# An antibody Fv against a helix-turn-helix DNA binding protein

The starting design is an Fv that sits across helices and loops of its target, a helix-turn-helix DNA binding protein.

Target: MSESISERVAANVRAEAARAKLSQKHIAVALGLSQSSANRRWLGVTPINVDELYALADSFGVPVTTLLPDDTRARVKSA

Starting design: VH: QITLKESGPTLVKPTQTLTLTCTFSGFSVSSNNFRASWIRQPPGKALEWLALIWFDDIKRNNPSLKSRLTVTKDTSKNQVVLTMTNMDPVDTATYYCARMDYSSDKYYWGQGTLVTVSS VL: DIQMTQSPSSLSTSVGDRVTITCRASQGIRSYFAWYQQKPGKAPKLLIYEASSLASGVASRFSGSGSGTDFTFTISSLQPEDVATYFCQQYYKIPWTFGQGTKLEIK

Backbone model:
Amino acid sequence: MSESISERVAANVRAEAARAKLSQKHIAVALGLSQSSANRRWLGVTPINVDELYALADSFGVPVTTLLPDDTRARVKSA
Amino acid sequence: QITLKESGPTLVKPTQTLTLTCTFSGFSVSSNNFRASWIRQPPGKALEWLALIWFDDIKRNNPSLKSRLTVTKDTSKNQVVLTMTNMDPVDTATYYCARMDYSSDKYYWGQGTLVTVSS
Amino acid sequence: DIQMTQSPSSLSTSVGDRVTITCRASQGIRSYFAWYQQKPGKAPKLLIYEASSLASGVASRFSGSGSGTDFTFTISSLQPEDVATYFCQQYYKIPWTFGQGTKLEIK
Repeated sequence: MSESISERVAANVRAEAARAKLSQKHIAVALGLSQSSANRRWLGVTPINVDELYALADSFGVPVTTLLPDDTRARVKSA
Repeated sequence: QITLKESGPTLVKPTQTLTLTCTFSGFSVSSNNFRASWIRQPPGKALEWLALIWFDDIKRNNPSLKSRLTVTKDTSKNQVVLTMTNMDPVDTATYYCARMDYSSDKYYWGQGTLVTVSS
Repeated sequence: DIQMTQSPSSLSTSVGDRVTITCRASQGIRSYFAWYQQKPGKAPKLLIYEASSLASGVASRFSGSGSGTDFTFTISSLQPEDVATYFCQQYYKIPWTFGQGTKLEIK
């Protein structure tokens, strides 16, 4: 499904949280946000900003690139 | 500069409880992104992950040892503490604390401490 | 639990040779996968994370590839200081699990 970049980032955050068995509550604490503010980022309604994205990657212990959308044009390099 | 150091007894008798501490230098266990693992390695054998604790006090134990393990933080001493009950000679291993963080160059292991369980 | 099956269990080869070690996961782990080097009496040293990313300060003769279930570690030209045990690890799901190791020796 074609989604905005912000929605794709949110989907990757949700997938990463599920893999690590972490809840949205963990995300709220990691970002220092209220439950409602964290929920809007979790759903992709409010874009996750760069500082927040790095904080989430650090919280998960993964490279920030794990949370970024795959760039299929960059991956299909014309070499 | 972050370092981790395990400390505790090197010899434990069967049935006793092992308590190990991991002391962090250069990083606070109170940080919003803190997490730490305990890992052991019996002599000549594979590494075995034991437990994980996050900054928000979420804890995960290896299911094979779940009832025997307790992991806690001591923020006043900047330490993580592992308690393992009912020790047996098969638990003889080098015990490591680690922060495995691939988000940057922050993947750290302590030097390890050999714990021998013997009568 | 995700089992990590490493092959071979030991390997003896000559300085300058290419070394290849494989690791297979019992289920898909995407690229949540690492290779470690361990010398006797020392803590493990991370060589490769995310299946193919070289850890900071690690020599370029080390490389990794694969995703999903099948992963490969390569030393392009073996050096004397590479004598060690090498093992893989998945960090996709708890409990995190490690391969049994490959002991690398020089003939």

All structures and binding outcomes here are predicted, not measured. Numbering is sequential along each chain. Binder residues are marked VH or VL, and unmarked residues are the target's.

CDR-H2 covers Leu22, His26, Val29 and Ala30, while CDR-H1 and CDR-H3 converge on Asp58. The VL domain meets Glu16, Arg19 and Pro63. Each mutant is made from, and compared with, the best design so far.

## Around Pro63 and Asp58

VH p.Met100Leu/VL p.Tyr49Trp changes a CDR-H3 methionine with no stable target contact and a framework tyrosine resting on Pro63. Predicted binding is about the same, so neither is kept. Tryptophan still covers Pro63, suggesting that either ring serves, while VH Ser103 loses its hydrogen bond to Asp58 and VL Glu50 leaves Pro63.

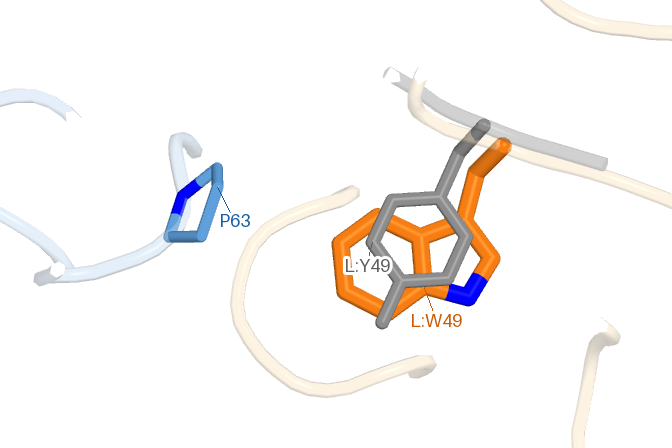
VL p.Tyr49Trp beside Pro63, with the old side chain gray, the new one orange and the target blue. These views use one predicted model apiece and draw its polar contacts as dashes; the discussion ignores those that don't recur across predictions.

VH p.Asn33Tyr replaces a CDR-H1 asparagine that hydrogen-bonds to Asp58. The mutant is a comparable predicted binder and is set aside. Tyrosine touches Asp58 without that bond, and a new bond from VH Trp54 to the Ser59 backbone may compensate.

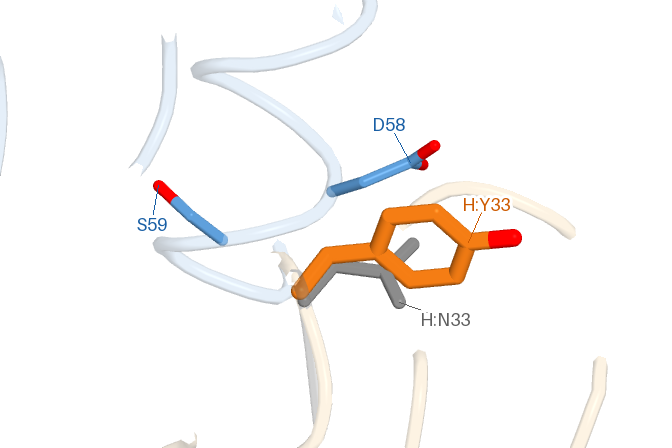
VH p.Asn33Tyr with Asp58 and Ser59.

## The CDR-L3 edge and CDR-H3

VL p.Ile94Tyr alters a CDR-L3 isoleucine that has no lasting contact with the target. This is a better predicted binder, and the mutation is kept. Tyrosine lies against Ala20 and Lys21 and hydrogen-bonds to the Ala20 backbone, so its reach and polar tip probably extend the interface.

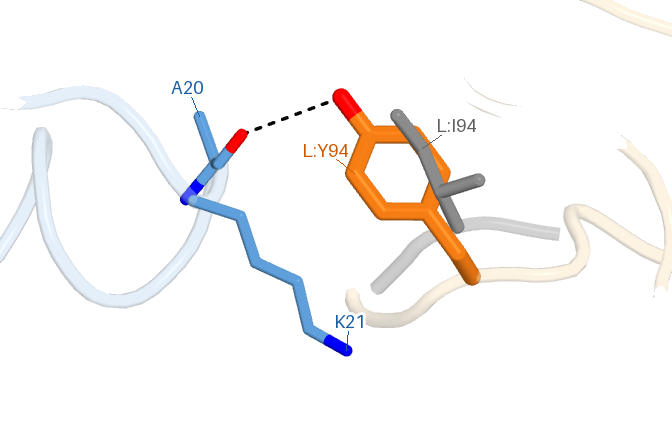
VL p.Ile94Tyr with Ala20 and Lys21.

VH p.Ser31Ala/p.Asp101Ser changes a noncontacting CDR-H1 serine and a CDR-H3 aspartate close to Asp58. The mutant is expected to be a stronger binder, and both mutations carry forward. VH Ala31 stays off the target and VH Ser101 grazes Gly61. Relief of repulsion between the carboxylates is plausible, although neither mutation is tested alone.

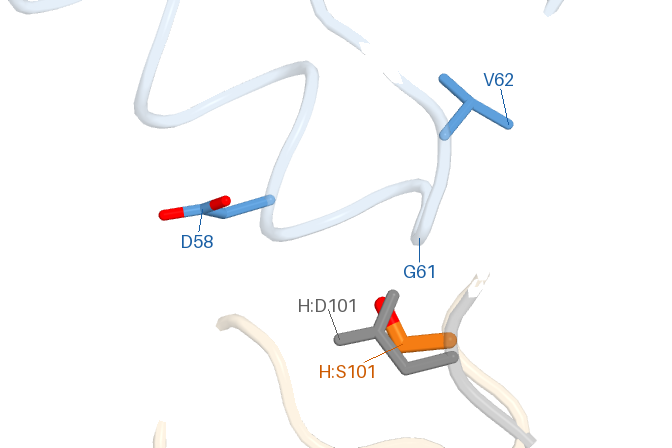
VH p.Asp101Ser with Asp58, Gly61 and Val62.

VH p.Asp105Asn neutralizes a CDR-H3 residue with no steady partner on the target. The result is a better predicted binder and becomes the best design so far. Asparagine makes no direct contact either, but VH Ser101 now hydrogen-bonds to Asp58 and VH Trp54 to the Ser59 backbone, while contacts with Phe60 lapse. The benefit seems indirect, perhaps through loop shape or reduced negative charge.

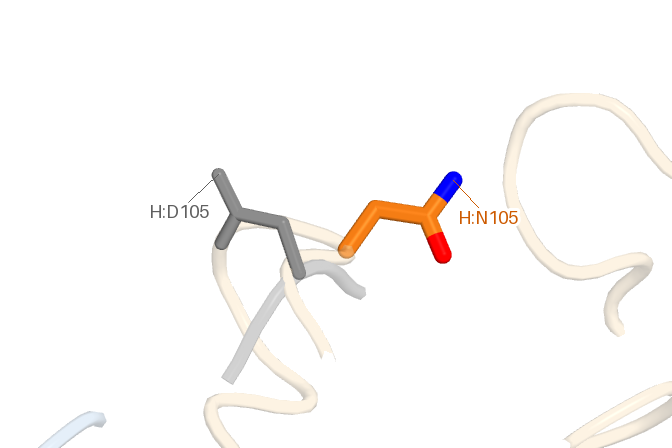
VH p.Asp105Asn, with no target residue near enough to draw.

## CDR-H2 and the other contact loops

VH p.Asp56Ser/p.Ser104Tyr replaces a CDR-H2 aspartate hydrogen-bonded to His26 and a CDR-H3 serine that brushes Asp58. This far poorer predicted binder is dropped. VH Ser56 meets Val29 instead, and VH Tyr104 leans on Asp58. Hydrogen bonds from VH Ser103 to Asp58 and VL Tyr94 to Ala20 also disappear, suggesting a wider disturbance.

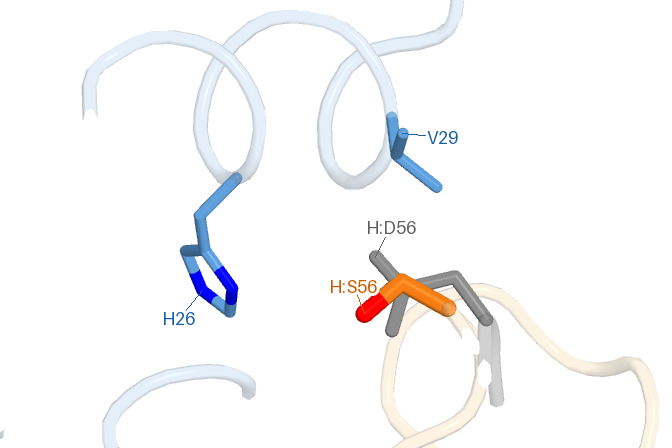
VH p.Asp56Ser with His26 and Val29.

VH p.Arg60Ser/p.Tyr102Val shortens a CDR-H2 arginine bonded to the Lys21 backbone and a CDR-H3 tyrosine spanning Gly61, Val62 and Pro63. The mutant is expected to be a weaker binder and is discarded. Serine loses touch with the target and valine only skims Gly61. Both probably lack reach, but their effects cannot be separated.

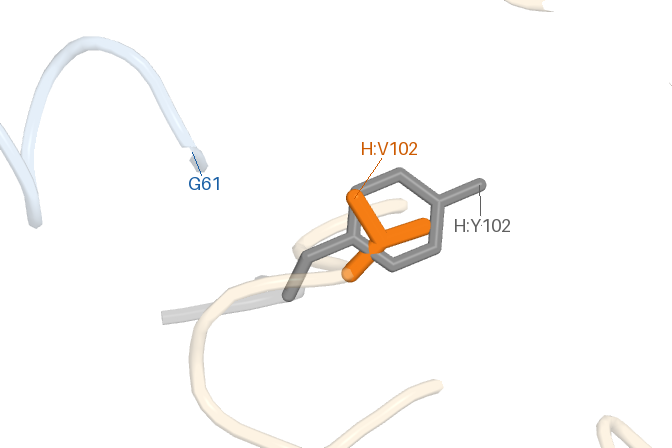
VH p.Tyr102Val near Gly61, with the old binder laid onto the new pose.

VH p.Phe55Val/VL p.Glu50Val swaps a CDR-H2 ring lying on His26, Val29 and Ala30, and a CDR-L2 glutamate against Pro63. Predicted binding hardly moves, and neither is retained. VH Val55 just reaches Val29, while VL Val50 still meets Pro63. New packing by VH Asp56 on Val29 and VH Asn33 on Ala55 may offset the missing ring.

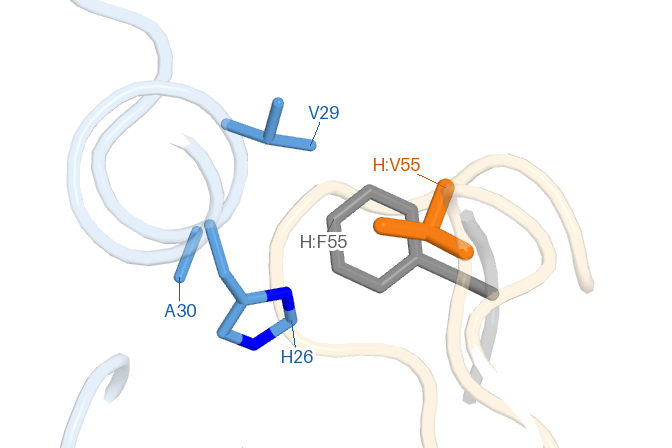
VH p.Phe55Val with His26, Val29 and Ala30.

VH p.Trp54Ala/VL p.Tyr32Lys exchanges two aromatics. The CDR-H2 tryptophan covers Leu22 and His26 and bonds to the Ser59 backbone; the CDR-L1 tyrosine bonds to Glu16 and touches Arg19 and Val62. A much poorer predicted binder results, and it is rejected. The complex cannot be placed reliably, so new contacts are unknown. Lost aromatic packing at either site could be responsible.

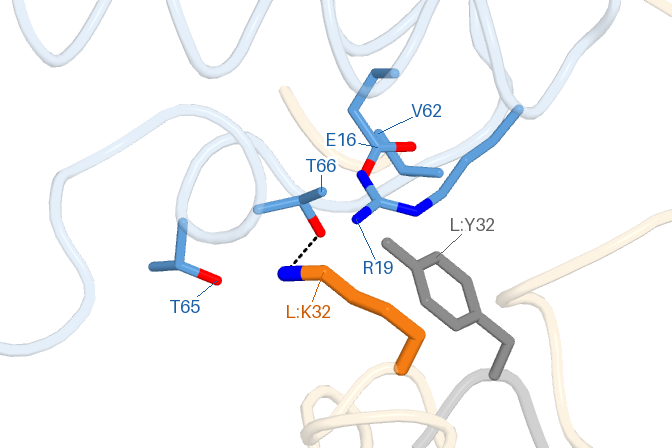
VL p.Tyr32Lys with Glu16, Arg19, Val62, Thr65 and Thr66.

VH p.Ser104Tyr alone enlarges the serine at the edge of Asp58. It is expected to give a weaker binder and is not kept. The tyrosine finds no stable contact, although VH Arg99 gains a salt bridge to Asp58. These contacts do not explain the decline.

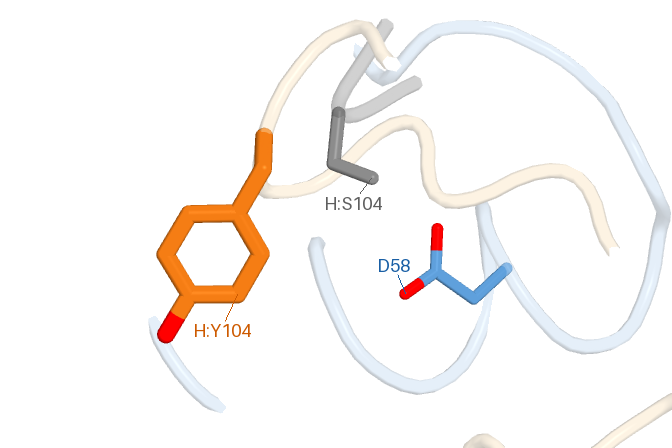
VH p.Ser104Tyr with Asp58.

VH p.Asp56Ser alone replaces the aspartate bonded to His26. Predicted binding is essentially unchanged, and the aspartate stays. Serine only brushes His26 and Val29, while VH Ile58 settles against Leu22. The His26 bond thus looks dispensable here, and the large predicted loss with VH p.Asp56Ser/p.Ser104Tyr seems to need both mutations.

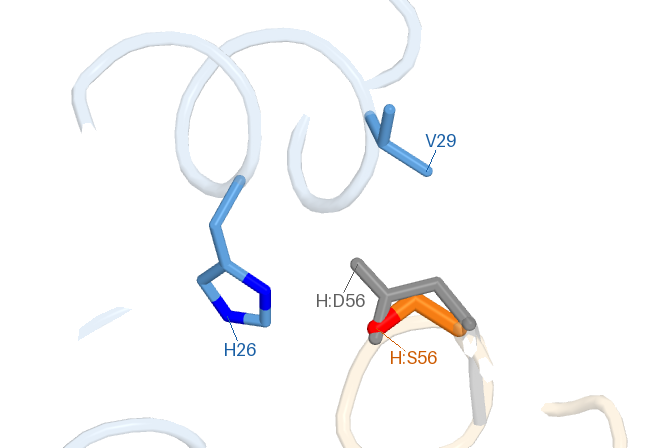
VH p.Asp56Ser beside His26 and Val29.

VH p.Arg60Phe/VL p.Tyr91Arg changes the arginine bonded to the Lys21 backbone and a CDR-L3 tyrosine whose backbone bonds to Arg19. The mutant is expected to be a far weaker binder and is dropped. Phenylalanine touches Lys21 without a hydrogen bond, VL Arg91 keeps the backbone bond, and VH Trp54 and VL Tyr94 lose their hydrogen bonds. Those losses, or added positive charge near Arg19, may be the cause.

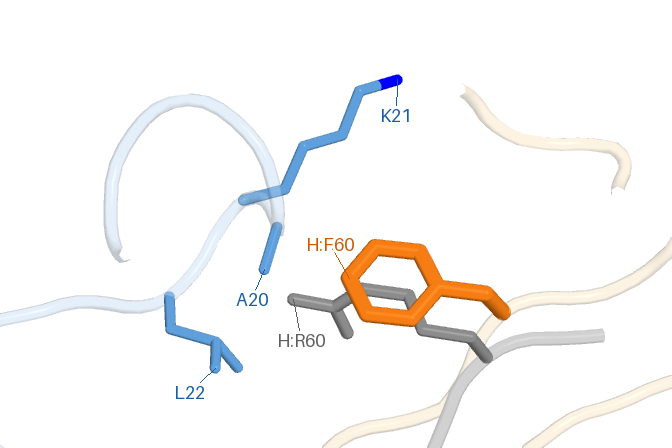
VH p.Arg60Phe with Ala20, Lys21 and Leu22.

## The helices bearing Tyr54 and Ala30

VH p.Ser104Tyr/VL p.Trp96Tyr changes the serine beside Asp58 together with a CDR-L3 tryptophan lacking stable target contact. This mutant is a better predicted binder, and both mutations are kept. VH Tyr104 now rests on Tyr54 and Asp58, and VH Arg35 engages Ser59 and Gly61, though VH Ser103 loses its Asp58 bond. VL Tyr96 remains off the target. Since VH Tyr104 alone is unfavorable, the smaller VL ring may help by letting nearby loops settle differently.

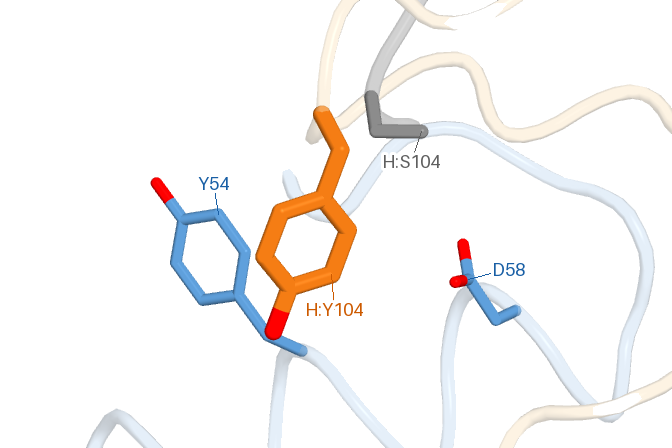
VH p.Ser104Tyr with Tyr54 and Asp58.

VH p.Tyr104Arg replaces that ring on Tyr54 and Asp58. The mutant is expected to bind about as well, so tyrosine remains. Arginine preserves the Tyr54 packing and forms a salt bridge with Asp58, apparently an even trade.

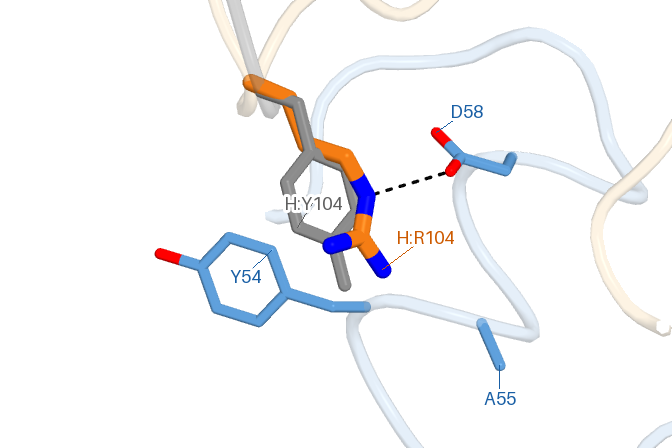
VH p.Tyr104Arg with Tyr54, Ala55 and Asp58.

VH p.Asn32Thr alters a CDR-H1 asparagine that touches Ala30 and bonds to its backbone. It gives a poorer predicted binder and is not adopted. Threonine keeps both contacts, but VH Arg35 loses its bond to the Ser59 backbone, possibly because the branched side chain shifts the loop.

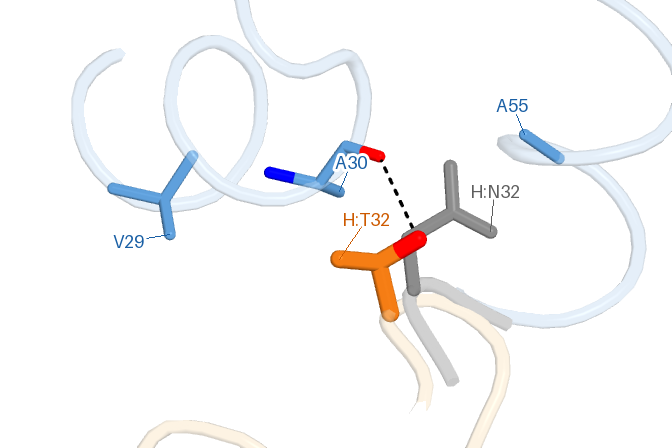
VH p.Asn32Thr with Val29, Ala30 and Ala55.

## The whole interface

The best design overall carries VH p.Ser31Ala/p.Asp101Ser/p.Ser104Tyr/p.Asp105Asn and VL p.Ile94Tyr/p.Trp96Tyr. It is a far better predicted binder than the start, with a confidently modelled interface.

Final design: VH: QITLKESGPTLVKPTQTLTLTCTFSGFSVSANNFRASWIRQPPGKALEWLALIWFDDIKRNNPSLKSRLTVTKDTSKNQVVLTMTNMDPVDTATYYCARMSYSYNKYYWGQGTLVTVSS VL: DIQMTQSPSSLSTSVGDRVTITCRASQGIRSYFAWYQQKPGKAPKLLIYEASSLASGVASRFSGSGSGTDFTFTISSLQPEDVATYFCQQYYKYPYTFGQGTKLEIK

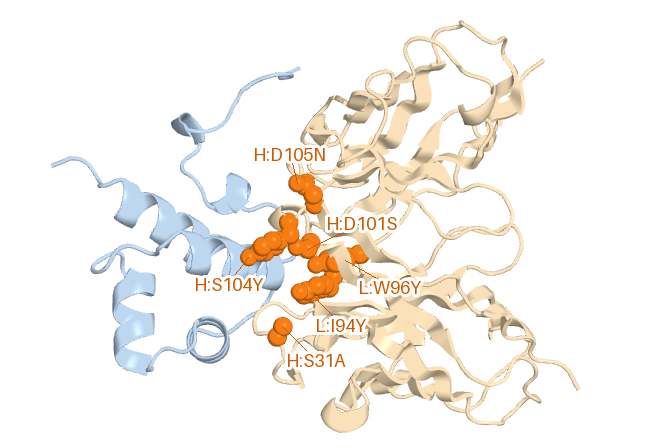
The final complex, with the target pale blue, the binder pale orange and mutated side chains as orange spheres.

The predictions favor surrounding Asp58 with polar or positive partners, such as VH Asn33, VH Arg99 and VH Ser101, with neutral asparagine at VH 105. They favor tyrosine at VL 94 for Ala20 and Lys21, and tyrosine or arginine at VH 104 against Tyr54 when VL Tyr96 is present.

They also favor keeping VH Asn32 and, on the evidence of paired mutations only, VH Arg60 and the aromatics VH Trp54, VH Tyr102, VL Tyr32 and VL Tyr91. VH 55 and VH 56 appear more tolerant. The changes to avoid are stripping those aromatics, removing the arginine's bond to Lys21, and introducing VH Tyr104 with VL Trp96 still in place, especially alongside VH Ser56.